Engineer: The site on this anti-sigma factor antagonist from Bacteroidota mixes leucines and isoleucines with threonines, asparagines and charged residues. How does a minibinder cover the greasy parts while satisfying the polar ones?

The target sequence is: MEFTYKIEEKKDYCVLHFSGNLIEKSQALEMFDRFEELLNKDCKKFVIDMAGFKYMNSTGLNTLITILTKARKSGGEAIIASVPDNIKSLMLITKLNNIFTIAGNESEAEKLFLKEA

The binder starts as: NDDNRAIMRAYERILEHLRGVKDEYLREIKELEREGTPEARIEIARARIAINFYYDLKRDYEEFKREVAEEERQQ

Here is the predicted structure of the unmutated complex.
Amino acid sequence: MEFTYKIEEKKDYCVLHFSGNLIEKSQALEMFDRFEELLNKDCKKFVIDMAGFKYMNSTGLNTLITILTKARKSGGEAIIASVPDNIKSLMLITKLNNIFTIAGNESEAEKLFLKEA
Amino acid sequence: NDDNRAIMRAYERILEHLRGVKDEYLREIKELEREGTPEARIEIARARIAINFYYDLKRDYEEFKREVAEEERQQ
């Protein structure tokens, strides 16, 4: 049930791997501190890997909004990747797939960043 | 602060999007209720998930606005 994350810094982008359940905003505070450190190091392109994420709720959406907004404000971008089927279904019925950039996996997300270059 | 304002603008855009989806589903639910088929009941359930998600996010946004206002008073 616990929310956990992992950060991978790649050559041209950073990956935020999310796992578990994000029920309360306080569970993401450390992740946001690390995210801010990445922005300060001039990492502005992010892949949010959701393969381990259990459920999308309003807290999870708040987290995505915040990351996307801060990345774009810094001149970068955030792409959501590896969305589990239950979350993908939610994004389709809410039509949030028209709002967020979604890739099938990290490799597809990387190609999207290269196409923008 | 500039970050909070940017997040609020993004929140408002997404809430407006979800509000539109919610309004459309409320209209569709009225039609689906008249059909009364098992298939229509499944579609009503899916529509209500989207409607609930809108109200959950709206509630969270109102809380975020209160938190920002409190932070500004403490500065």

Analyst: Every structure and outcome here is computed, not measured. The binder's first helix runs along target Thr69, Ile65 and the Thr94 region, while its second sets Phe53 against target Leu61, Leu90 and Leu96.

Engineer: What does Y11H/A50F do?

Analyst: It is expected to hurt badly. Binder Tyr11 hydrogen-bonds to target Asn62 and packs against Ile65, while binder Ala50 grazes target Ile93 and Thr94. The variant has no reliable pose, so neither change can be singled out.

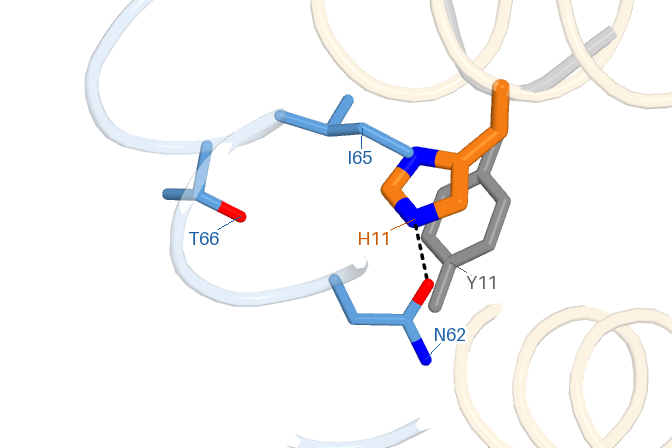
Y11H is shown near Asn62, Ile65 and Thr66, with the old side chain gray, the new one orange and target residues blue. In every panel, a dashed line is a polar contact in that particular model; some don't hold up in repeat predictions, and the text doesn't count them.

Engineer: And L18V/E63Q?

Analyst: Predicted affinity is essentially unchanged. The shorter binder Val18 keeps target Leu96 but gives up Thr94, and binder position 63 has no lasting contact either way. The starting design remains the current lead.

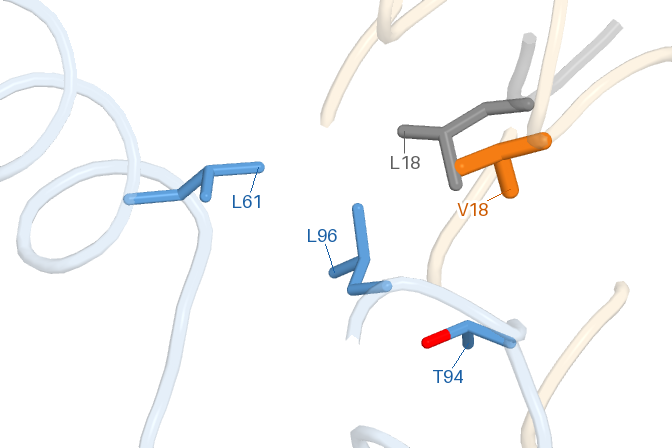
L18V is shown with target Leu61, Thr94 and Leu96.

Engineer: What about A6V, in the first helix?

Analyst: It is computed to be unfavorable. Valine packs on target Thr69, which alanine only brushes, but binder Phe53 loses target Ser58 and Leu96. Extra bulk here may shift the whole binder.

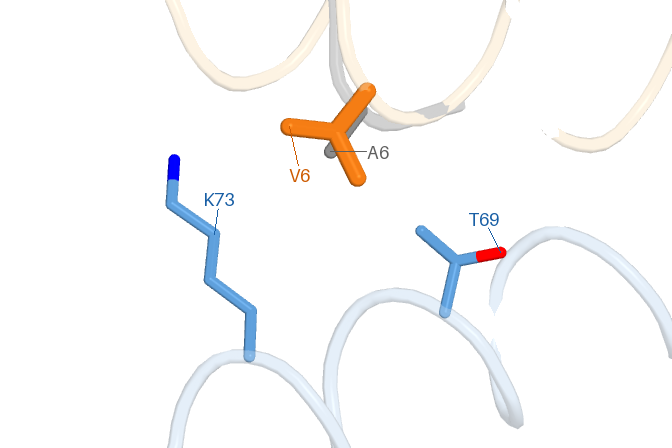
A6V is shown with target Thr69 and Lys73.

Engineer: How does D3L fare?

Analyst: It is expected to reduce affinity. Leucine still touches target Lys70 but cannot form aspartate's salt bridge with Lys73. That pairing seems to outweigh any repulsion from target Glu36 nearby.

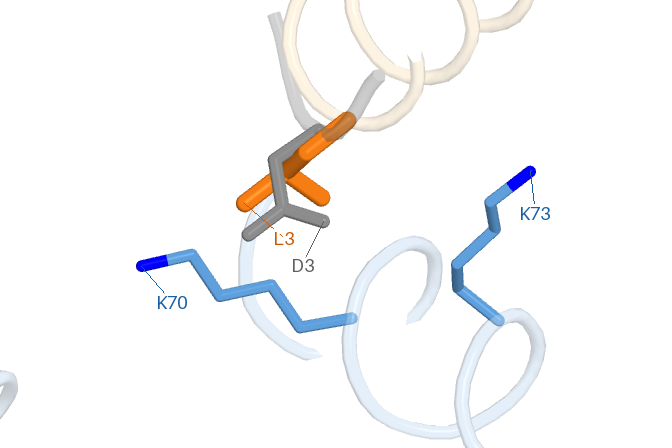
D3L is shown with target Lys70 and Lys73.

Engineer: What happens with A10I/D60A?

Analyst: This variant is far less likely to bind, by the model. Binder Ala10 lies lightly against target Ile65 and Thr69, and binder Asp60 hydrogen-bonds to target Ser58 and Asn62. Alanine cannot make those side-chain bonds, but with no dependable pose, the cause stays open.

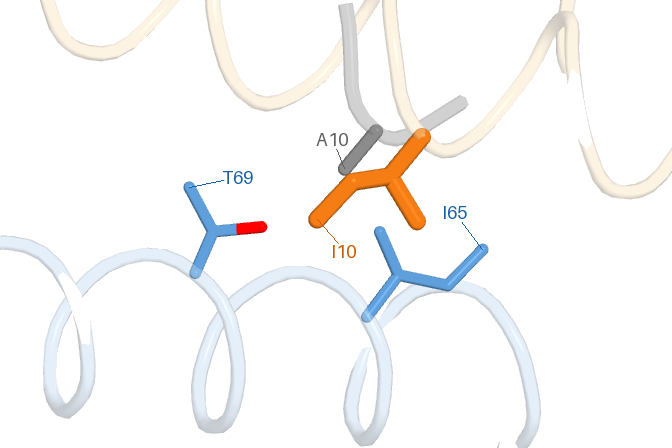
A10I is shown with target Ile65 and Thr69.

Engineer: And F53Y/E67M?

Analyst: The pair is computed to be strongly unfavorable. Binder Tyr53 gains a hydrogen bond to the backbone of target Asn57 but loses Met56, Ser58 and Leu96. Binder Met67 forfeits the salt bridge to target Lys25. Either loss could matter.

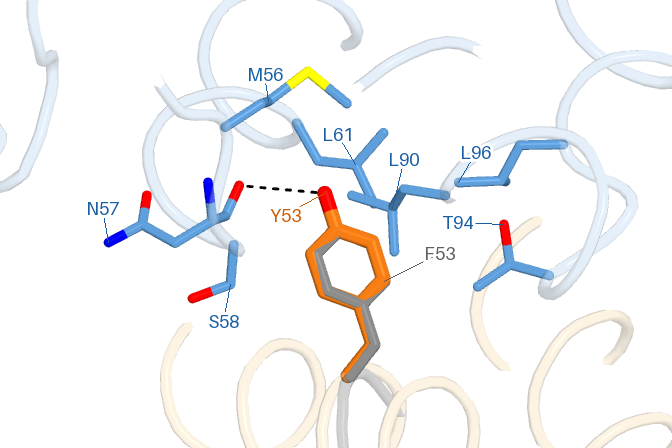
F53Y is shown with target Met56, Leu61, Leu90 and their neighbors.

Engineer: What of F53W/D60E?

Analyst: Expect it to hurt. Tryptophan keeps the target's hydrophobic residues but loses Asn57 and Ser58. Binder Glu60 takes target Lys25 over from binder Glu67, and the hydrogen bonds to target Ser58 and Asn62 disappear. The salt bridge merely changes hands.

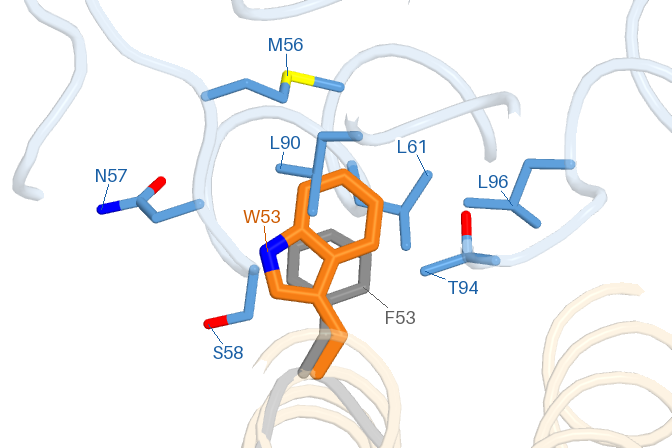
F53W is shown with target Met56, Leu61, Leu96 and their neighbors.

Engineer: How about I7P?

Analyst: By the model, it is less likely to bind. Binder position 7 moves from target Thr69 to Thr66, and binder Phe53 loses target Ser58 and Leu96. Proline lacks a backbone NH and may distort the helix.

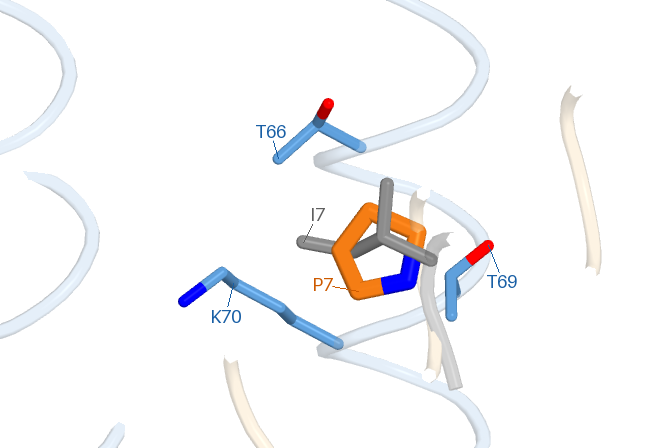
I7P is shown with target Thr66, Thr69 and Lys70.

Engineer: What does H17Q/V21A give?

Analyst: A large expected reduction in affinity. Binder Gln17 still lies on target Lys95 and Ile99 but lacks histidine's hydrogen bonds to the Thr94 and Lys95 backbone. Binder Ala21 hardly reaches the target, whereas valine packs on Thr94 and Lys95. Together they probably loosen the hold on this stretch.

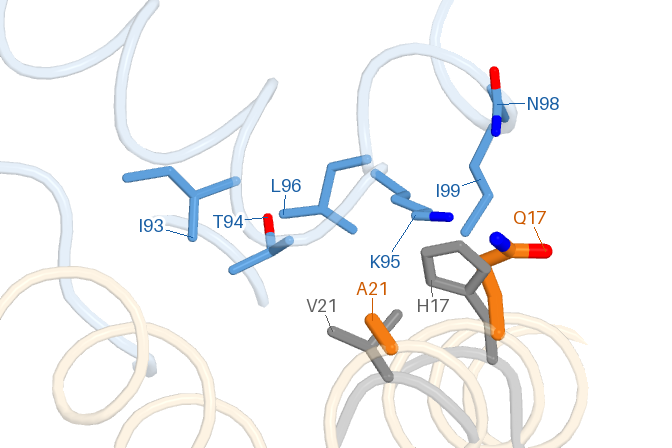
H17Q and V21A are shown with target Thr94, Lys95, Ile99 and their neighbors.

Engineer: And D2E/F53K?

Analyst: It is expected to hurt severely, and no credible pose emerges. Binder Asp2 only skims target Lys73, whereas binder Phe53 sits among target leucines. Burying a charge there is the likelier problem, though the changes are not separated.

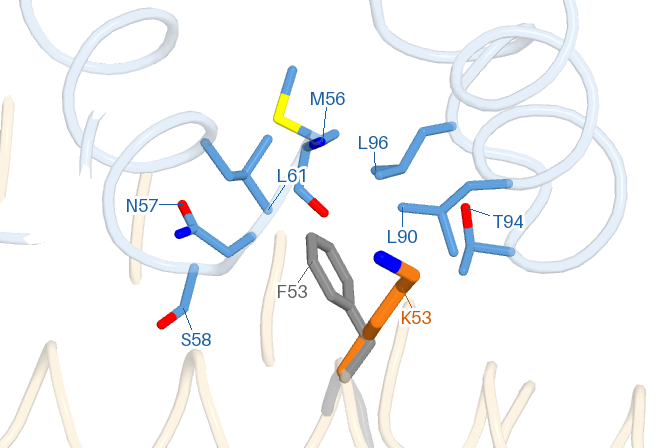
F53K, laid onto the earlier design's pose, is shown with target Leu61, Leu90, Leu96 and their neighbors.

Engineer: What about D3H?

Analyst: Histidine is computed to be very unfavorable. It touches target Lys73 without a salt bridge. As with leucine, losing the negative charge seems costly, though the contacts don't explain why the penalty is larger.

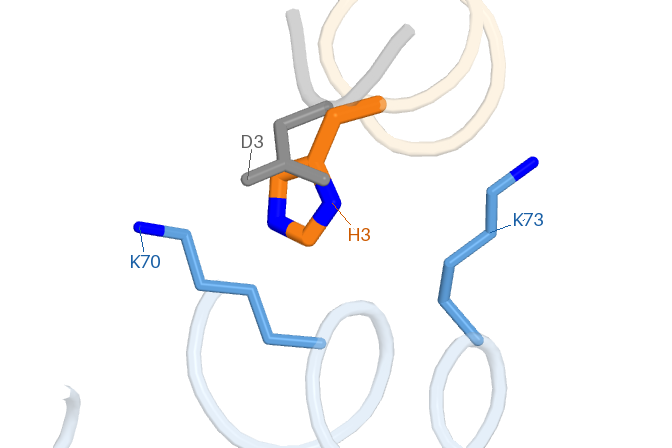
D3H is shown with target Lys70 and Lys73.

Engineer: How does A10D/R46K do?

Analyst: It is expected to enhance affinity and becomes the current lead. Binder Asp10 packs on target Thr69 and hydrogen-bonds to it, a natural pairing of carboxylate and hydroxyl. Binder Lys46 settles on target Ile93, which arginine scarcely meets. Either may contribute, and the gain comes despite binder Tyr11 losing its hydrogen bond to target Asn62.

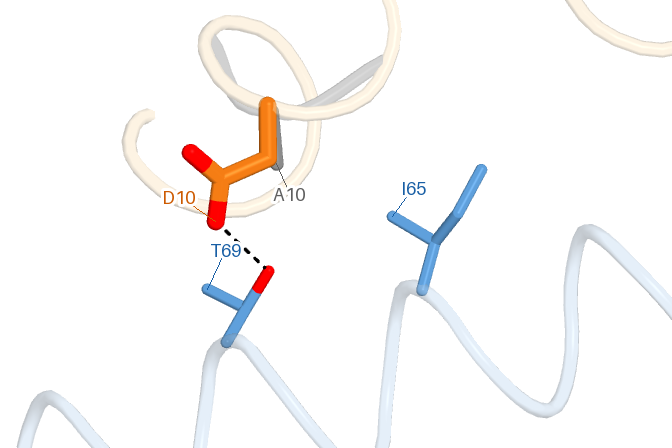
A10D is shown with target Ile65 and Thr69.

Engineer: From there, what does H17I/D56T do?

Analyst: Binding becomes much less likely, by the model. Binder Ile17 holds no stable contact, and binder Leu18 and Val21 slip off target Thr94. Binder position 56 only grazes target Ser58 either way, so suspicion falls on losing histidine's bonds to the target backbone, as with glutamine.

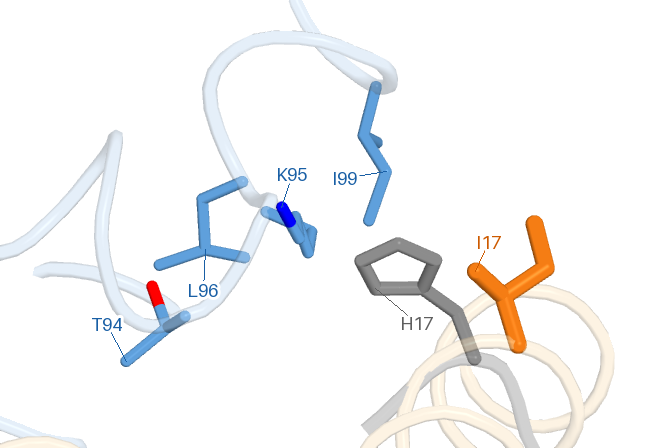
H17I is shown with target Thr94, Lys95, Leu96 and Ile99.

Engineer: And F53M?

Analyst: It is computed to be favorable and joins Asp10 and Lys46 in the current lead. Methionine keeps target Asn57, Ser58, Leu61 and Leu90 and adds Thr94. Binder Leu57 also reaches target Ile65, and binder Asp60 gains a hydrogen bond to target Asn62. A flexible nonpolar chain may seat the second helix better than a ring does.

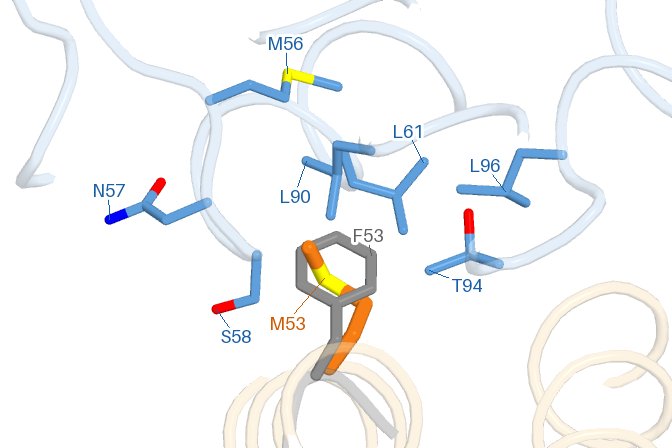
F53M is shown with target Asn57, Leu61, Leu90, Thr94 and their neighbors.

Engineer: What about D10N/D56E?

Analyst: That is expected to reduce affinity. Binder Asn10 keeps the hydrogen bond to target Thr69 but not the packing, and binder Glu56 remains marginal at target Ser58, which binder Leu57 loses. A charged acceptor may suit position 10 better, but the pairing leaves that uncertain.

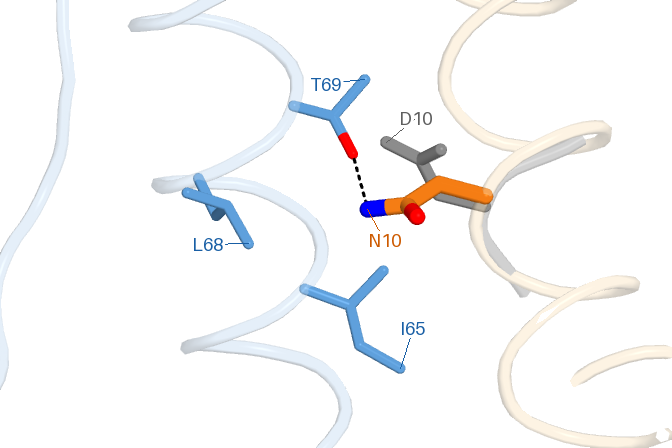
D10N is shown with target Ile65, Leu68 and Thr69.

Engineer: How does M53H/L57T fare?

Analyst: It is expected to hurt a great deal. Binder His53 loses target Asn57 and Ser58. Binder Thr57 loses target Ile65 and only brushes Ser58 and Leu61, and binder Asp60 no longer bonds to target Asn62. These more polar side chains probably cover the hydrophobic patch poorly.

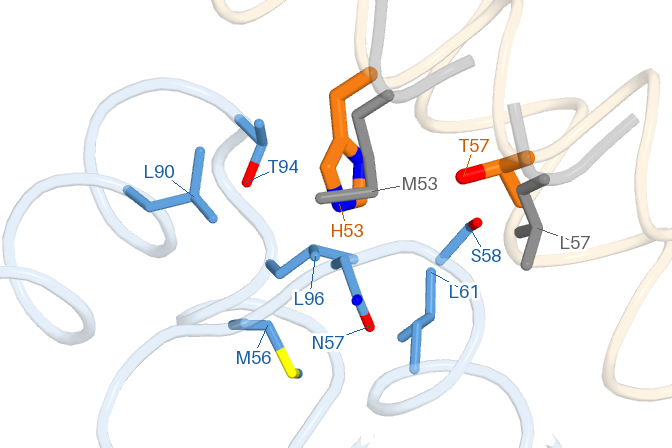
M53H and L57T are shown with target Ser58, Leu61, Leu90 and their neighbors.

Engineer: And I7L?

Analyst: It is computed to be about neutral, so the current lead keeps isoleucine. Leucine adds target Ile65 and Thr66 to the Thr69 contact, while binder Leu57 loses target Ser58. Touching more residues need not improve a design.

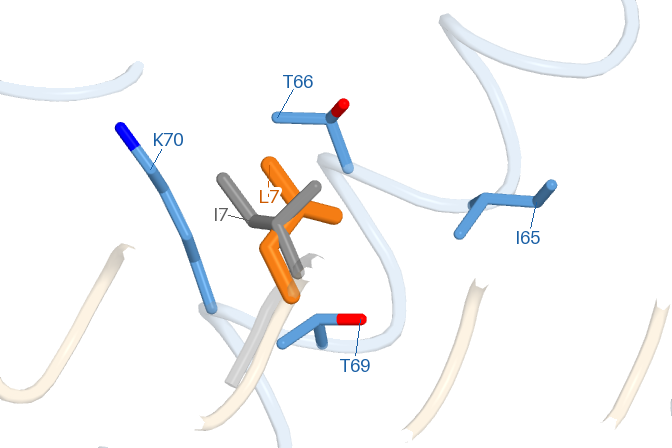
I7L is shown with target Ile65, Thr66, Thr69 and Lys70.

Engineer: Which design is best overall?

Analyst: The one carrying A10D/R46K/F53M. It has a confidently predicted interface and is more likely to bind than the start, by the model.

Its sequence is: NDDNRAIMRDYERILEHLRGVKDEYLREIKELEREGTPEARIEIAKARIAINMYYDLKRDYEEFKREVAEEERQQ

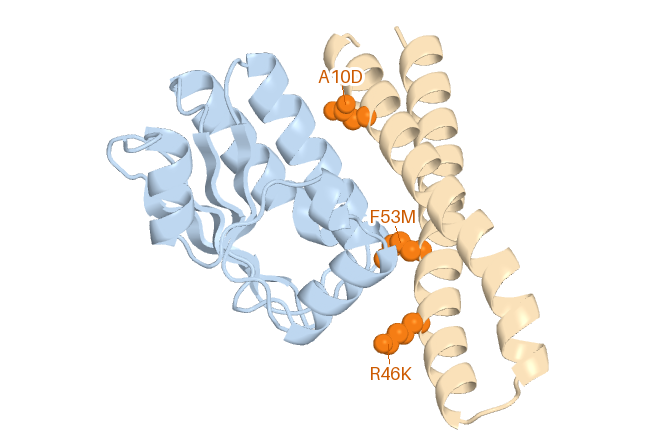
The final complex shows the target in pale blue and the binder in pale orange, with side chains that differ from the start as orange spheres.

Engineer: So what does this target want from a binder?

Analyst: The predictions favor a nonpolar center with well-placed polar partners around it. Binder Met53 and Leu57 cover the patch around target Leu61, while binder Tyr11 and Ile14 lie on target Ile65. Binder Asp3 pairs with target Lys73, and isoleucine or leucine at binder position 7 rests on target Thr69.

Paired changes give less certain support to other binder residues: Asp10 bonding to target Thr69, His17 and Val21 holding the target's Thr94–Lys95 stretch, Lys46 on target Ile93, Asp60 bonding to target Ser58 and Asn62, and Glu67 pairing with target Lys25.

On the binder, the predictions argue against losing the acid at position 3, valine at 6 and proline at 7. More tentatively, they disfavor replacing His17 or putting polar, charged or bulkier side chains at 53.